# A nanobody against a STAS/SEC14 domain protein

A phenylalanine projects from a loop of the target, a STAS/SEC14 domain-containing protein from Cytophagales, and the starting nanobody gathers around its ring. All structures and binding effects described here are computed, and none has been measured in a laboratory.

Target sequence: MTKELINPFGRVYLSIKEDSQNRLIYVNWMGYLTEENVKTGAKAYTQALADAGYNCVLNDTRLIIGSWDHSMDWVINEWAPSAAKAGLKRFAMLANPESFGESSASTFLNQLKSFEAKSFDNLETAKKWLAAYSTVK

Starting nanobody: QVQLVESGGGLVQAGDSLRLSCAASGRTYSLYDMGWFRQAPGKERERVASIDWLGSRTDYADSVKGRFTISRDNAKRTLYLQMNTLKPEDTAVYYCAAETNTGKIYWGQGTQVTVSS

Structure prediction before any mutation:
Amino acid sequence: MTKELINPFGRVYLSIKEDSQNRLIYVNWMGYLTEENVKTGAKAYTQALADAGYNCVLNDTRLIIGSWDHSMDWVINEWAPSAAKAGLKRFAMLANPESFGESSASTFLNQLKSFEAKSFDNLETAKKWLAAYSTVK
Amino acid sequence: QVQLVESGGGLVQAGDSLRLSCAASGRTYSLYDMGWFRQAPGKERERVASIDWLGSRTDYADSVKGRFTISRDNAKRTLYLQMNTLKPEDTAVYYCAAETNTGKIYWGQGTQVTVSS
């Protein structure tokens, strides 16, 4: 099931897909993100994770334009603890090398304490890392 | 903290063109999505056209595709709407809107466009 979040100007800024084969929530962010986009989107896919009973998120930030540093405090201090409570155990971030999005992802990973997270520039490598969680259990 | 002022409206005949402008001012000049909305008497406000920060993505209501063109000039902090081949059903108050990096949306006071047959 895929859900799209759309702003008042008609722009899709997030798609959320339940991947039952890999037991993960796949999220794909697009464009310039406002603080409200980040909050609404993160809450929505965290709920999807909880509803599916999954523990892994594949967070695709490759289509983000510009930085999302404006949301860092909220993401680290408010969202991450609540996502851990909702069952999030492994969080893979897809980012383009040398982008503003990668800079934001690096900052996030340096400050994160709530669950295991790692950055990738390749979709298949990220999926393999998330799949290892299930086989090790 | 953002002020939006529309200009360029008026009374024209069907088939004419008009160009609307929207000047943005205030402390914050990082405007993300911007757009034109319109409201005709007795109708709900509808989105006419929108454009992202760098102008790489635009979107139009079906009723105006091919006739209207949205653009922006970030150096001048101005949003434009070129309206060609105007029809009586385009008669409305046209509003400029802009989204800041927080997600707050600011609205102009509107400019009247009237298209006579």

That phenylalanine is the target's F9, in a loop with N7, P8, G10 and R11. Nearby, the target's Y32 and T34 lead into a helix bearing E35 and E36. Numbering is sequential along each chain and follows no antibody scheme. Each step is compared with the running best, initially the starting nanobody.

## Around F9 and the acidic helix

Could D33E/E99I give the binder a tighter hold on the target? Binder D33, in CDR1, hydrogen-bonds to target N7, lies against F9 and R11, and forms a salt bridge with R11. Binder E99, in CDR3, rests against target F9 and T34. No, the predicted hold is far looser. No reliable pose emerges, and the loss cannot be assigned to either swap.

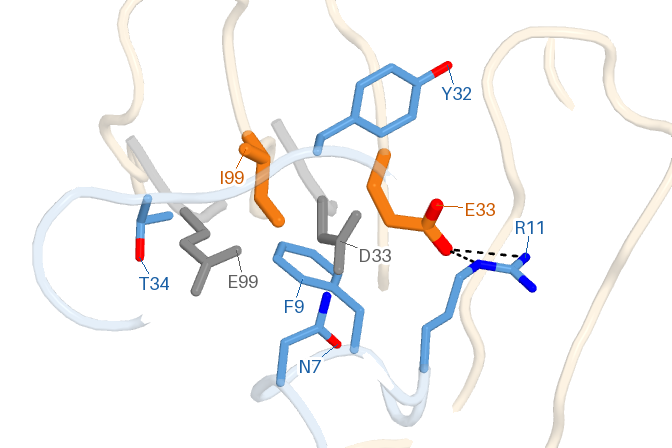
D33E/E99I near target N7, F9, R11, Y32 and T34, with old side chains gray, new ones orange and target residues blue. Throughout, dashed lines are the polar contacts of just the one model drawn; the text follows the consensus of the predictions, so the two can differ.

True or false: the G103D variant binds less tightly than the running best does. G103, in CDR3, only grazes target T34 and E36. True, it is predicted to bind far less tightly, with no dependable pose. Aspartate may be repelled by E36, or the loop may need glycine's flexibility.

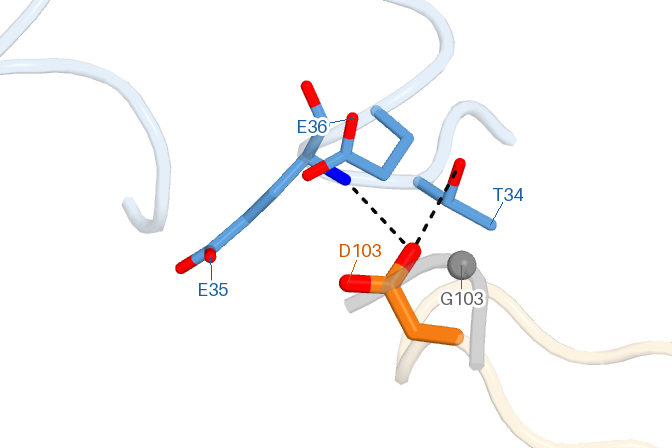
G103D beside target T34, E35 and E36.

What does D33G do to the strength of the complex? It removes the binder side chain that meets target N7, F9 and R11. The swap greatly weakens the modelled complex, leaving the pose uncertain. Glycine offers neither a salt bridge nor a side-chain hydrogen bond, which probably explains the loss.

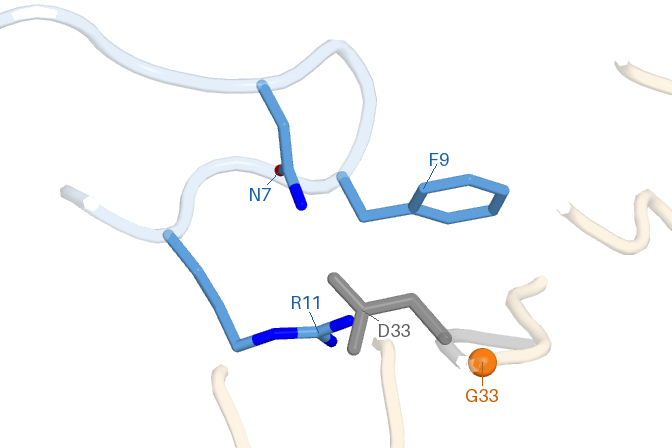
D33G with target N7, F9 and R11.

What's the likely effect of D33E/T102Y? Alongside D33's links to the F9 loop, binder T102 in CDR3 leans on target E35 and shares a backbone hydrogen bond with E36. A large loss in binding is predicted, without a trustworthy pose. Both new side chains are larger, and either could disturb the fit.

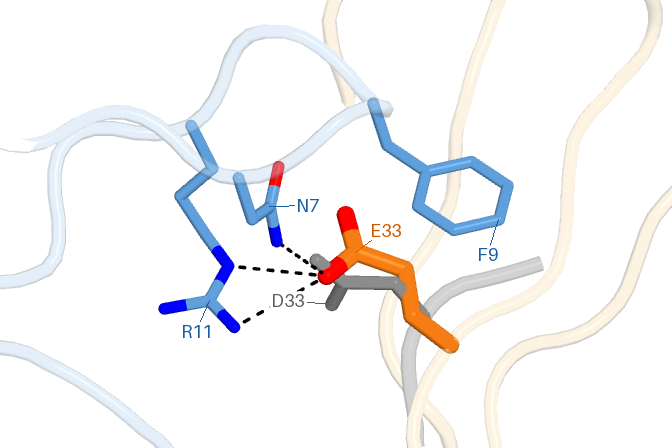
D33E with target N7, F9 and R11.

Could G35F/S50E tighten the hold? Binder G35, in CDR1, just brushes target F9, while S50, in CDR2, touches F9 and hydrogen-bonds to its backbone. No, the computed hold is much looser, and the binder finds no convincing position. Either swap may crowd F9, and glutamate also lacks the hydroxyl with which serine can donate a hydrogen bond.

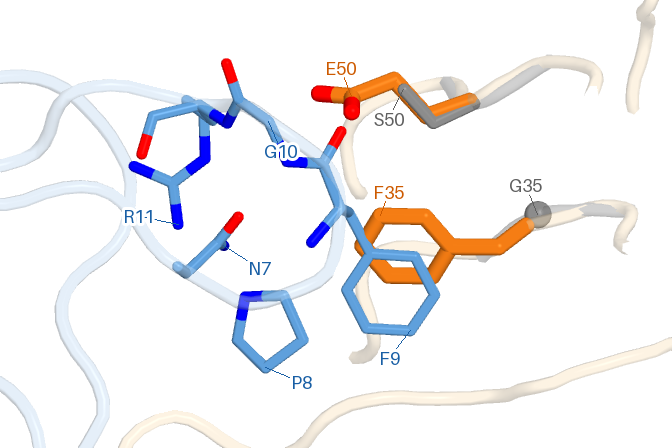
G35F/S50E laid onto the earlier design's pose, with target N7, P8, F9, G10 and R11.

True or false: G35E/L54G binds less tightly than the running best. Binder G35 sits at the edge of target F9, and L54, in CDR2, lies against target Y32. True, predicted binding falls sharply, and no pose is reliable. A charge beside the F9 ring and the removal of a hydrophobic contact are both plausible causes.

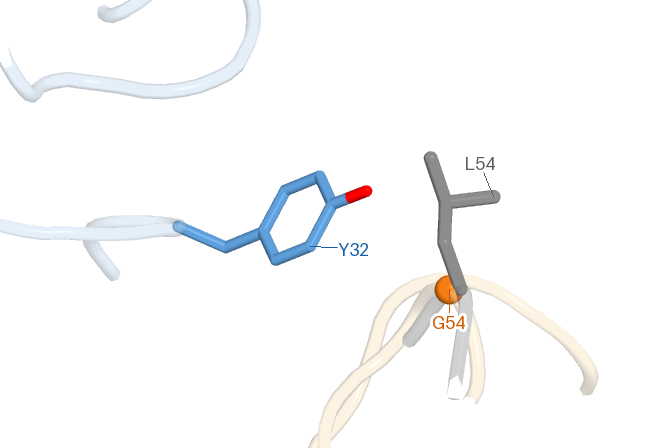
L54G laid onto the earlier design's pose, beside target Y32.

What does D33N do to the strength of the complex? The binder's aspartate engages target N7, F9 and R11, and asparagine has nearly the same shape without the charge. It greatly weakens the predicted complex. N33 keeps only the F9 contact, and the pose shifts. Binder Y32 leaves target Y32 and T34, and binder R47 leaves F9. Binder F37 now reaches P8, and T102 meets I65 and the backbone of target Y32, but these gains do not compensate. The negative charge probably helps set the whole binder in place.

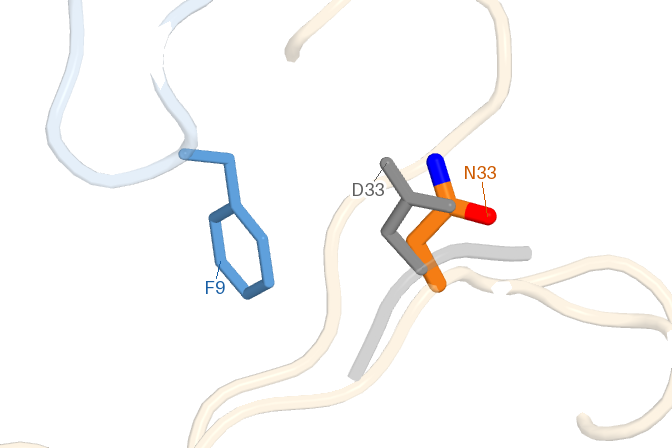
D33N beside target F9, with the old binder laid onto the new pose.

## The target's Y32 to E36 stretch and the flanks of the site

What's the likely effect of W53L? Binder W53, in CDR2, rests against target Y32. Likely a gain in binding, by the prediction, and W53L joins the running best. Leucine touches the same tyrosine. A smaller hydrophobic side chain may fit more easily, though the contacts alone do not explain the gain.

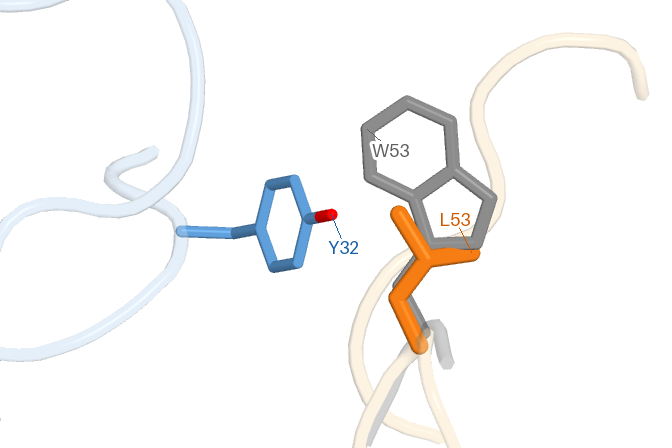
W53L beside target Y32.

Could T102Y on its own give a tighter hold? Binder T102 contacts target E35 and bonds to the backbone of E36. No, the modelled hold is far looser. Y102 merely skims target T34, E35 and E36, and the backbone bond is gone. The bulky ring probably keeps CDR3 from settling against the helix.

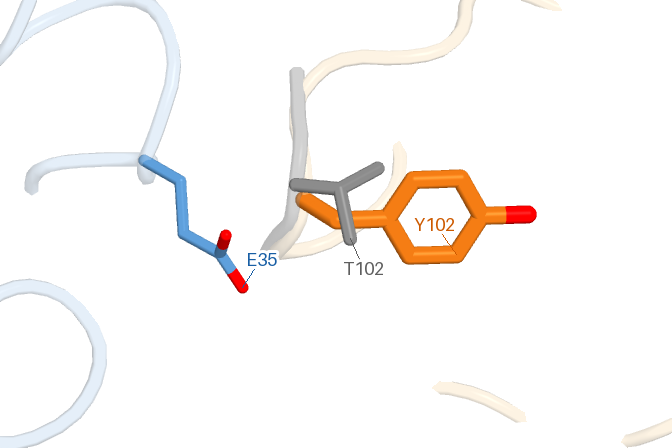
T102Y near target E35.

True or false: T100D binds less tightly than the running best. Binder T100, in CDR3, makes only glancing contact with target T34. False; it is predicted to bind more tightly, and T100D is carried forward with W53L. Aspartate's contact with T34 is just as faint, so the contacts offer no explanation.

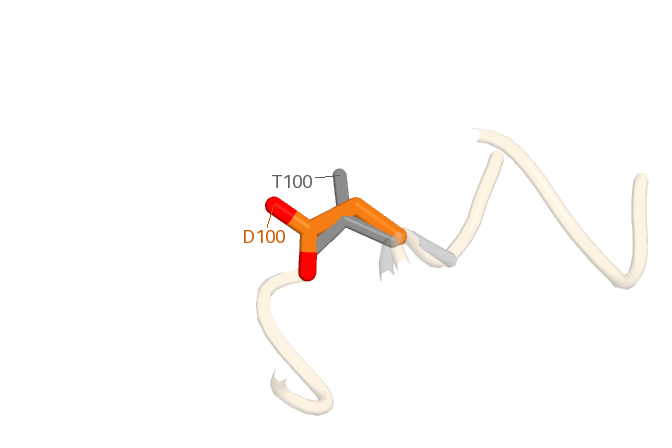
T100D, with no target residue close enough to be drawn.

What does E99I alone do to the strength of the complex? Binder E99 lies against target F9 and T34. The swap weakens the computed complex. Isoleucine touches both residues too, so the cause is unclear, though its branched shape may fit less well than glutamate's flexible chain. The loss is milder than with D33E/E99I, which hints that D33E did harm there, although the running best has since changed.

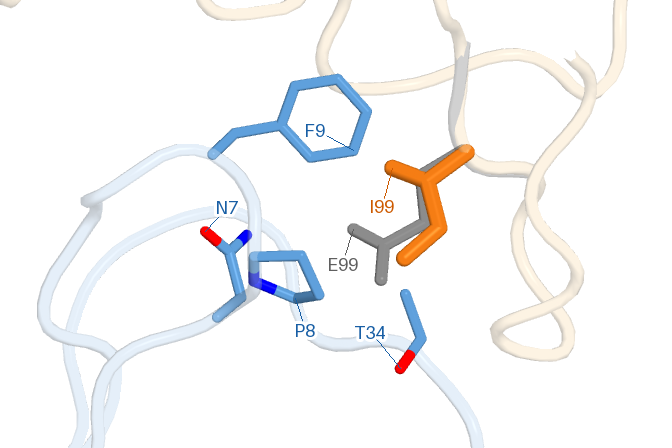
E99I with target N7, P8, F9 and T34.

What's the likely effect of R57W/N101R? Binder R57, in CDR2, hardly reaches target R11, and N101, in CDR3, shares a backbone hydrogen bond with target E35. A gain in binding is expected, and both swaps enter the running best. W57 lies against target G10 and R11, replacing a positive charge near R11 with a broad ring. R101 keeps the backbone bond, adds a salt bridge to E35 and reaches target H70. Either could help, and this step cannot divide the credit.

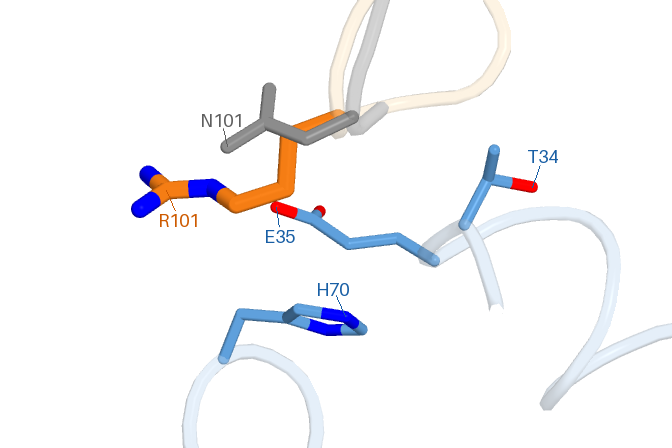
N101R with target T34, E35 and H70.

## The F9 pocket and the CDR3 backbone

Could G35S give the binder a tighter hold? Binder G35 lightly touches target F9, and serine adds only a small side chain. No, the predicted hold is much looser. S35 makes no lasting contact with the target. Together with the paired swaps to phenylalanine and glutamate, this suggests that glycine leaves room the F9 ring needs.

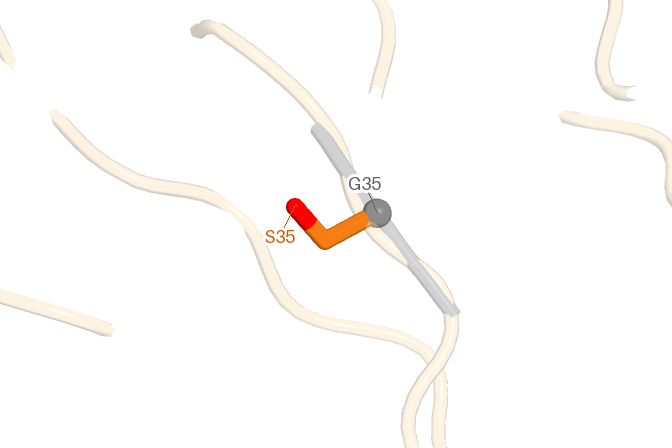
G35S, with the old binder laid onto the new pose and no target residue close enough to be drawn.

True or false: R101H binds less tightly than the running best. Binder R101 has a backbone bond and a salt bridge to target E35, and touches H70. False; predicted binding is roughly equal, and R101 stays. Histidine retains only the backbone bond, so arginine's extra contacts appear dispensable. That points toward W57 as the source of the earlier gain, although R57W is never tested alone.

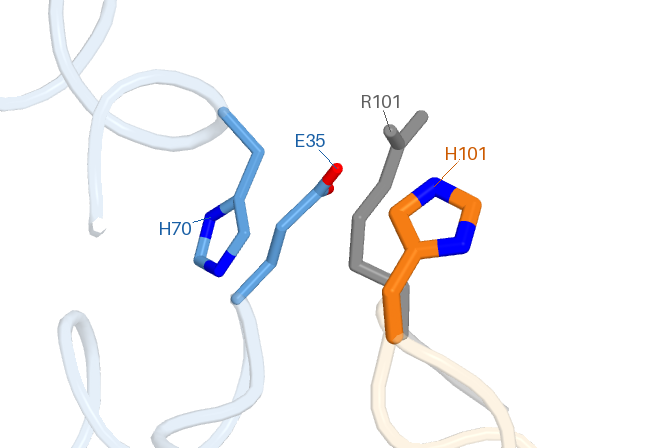
R101H with target E35 and H70.

What does D33R do to the strength of the complex? Binder D33 still bonds to target N7, touches F9 and pairs with R11. The swap severely weakens the modelled complex, and no credible pose results. A long, positive side chain facing R11 probably brings both repulsion and crowding.

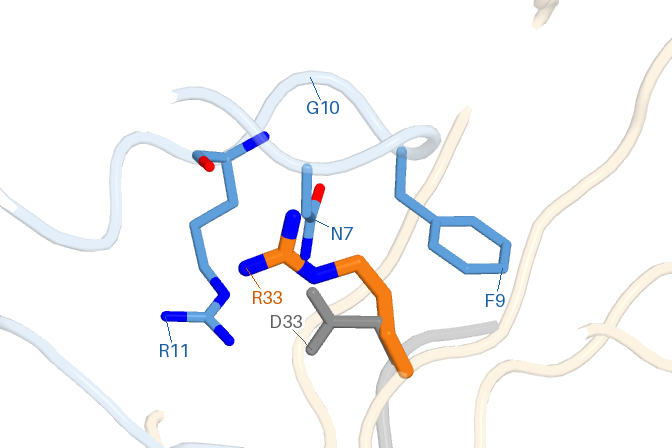
D33R laid onto the earlier design's pose, with target N7, F9, G10 and R11.

What's the likely effect of T102G? Binder T102 rests on target E35 and bonds to the backbone of E36. Likely no real change in predicted binding, and T102 is kept. Glycine gives up the E35 contact but preserves the backbone bond, which tyrosine lost. This position seems to need a side chain small enough to let the backbones meet.

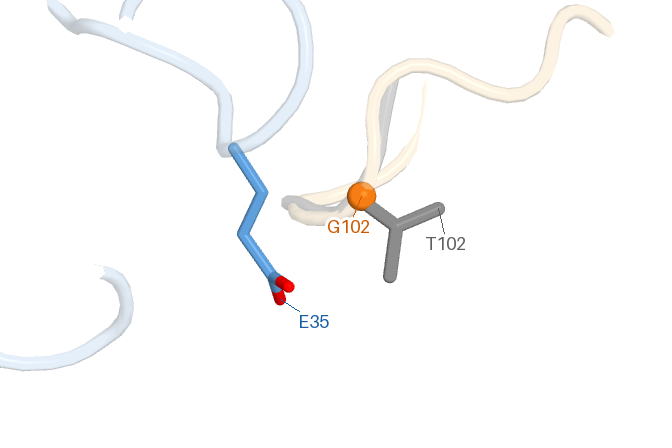
T102G beside target E35.

## What this target wants from a binder

The best design overall carries W53L/R57W/T100D/N101R. It is predicted to bind far better than the starting nanobody, and its modelled interface is a confident one.

Final nanobody: QVQLVESGGGLVQAGDSLRLSCAASGRTYSLYDMGWFRQAPGKERERVASIDLLGSWTDYADSVKGRFTISRDNAKRTLYLQMNTLKPEDTAVYYCAAEDRTGKIYWGQGTQVTVSS

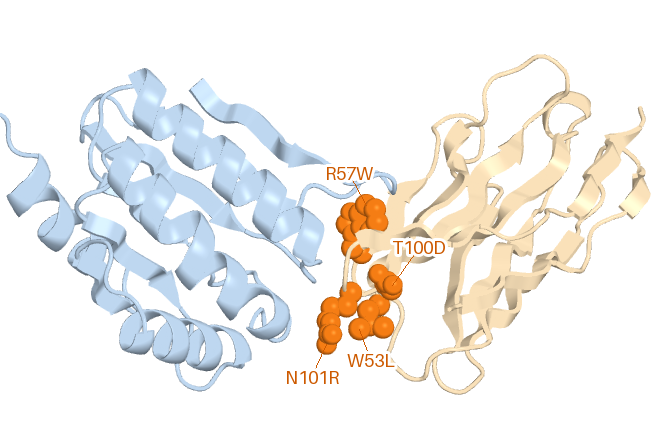
The whole final complex, with the target pale blue, the binder pale orange and side chains that differ from the start as orange spheres.

The predictions favor a close fit around target F9, supplied by binder D33, F37, R47, S50, A97, E99 and I105, with R47 and S50 also bonding to its backbone. They favor aspartate at binder position 33, facing target N7 and R11, glycine at 35, and glutamate over isoleucine at 99.

On the flanks, the favored binder sets L53 and L54 against target Y32 and, with less certain credit, W57 over G10 and R11. D100 helps for reasons the contacts do not show. At the acidic helix, the backbone bonds from binder positions 101 and 102 to target E35 and E36 appear to matter more than the side chains: arginine or histidine serves at 101, and threonine or glycine at 102.

The predictions argue against removing or reversing the charge at binder position 33, adding even a small side chain at 35, placing a bulky ring at 102, or putting aspartate at 103 beside the target's E36.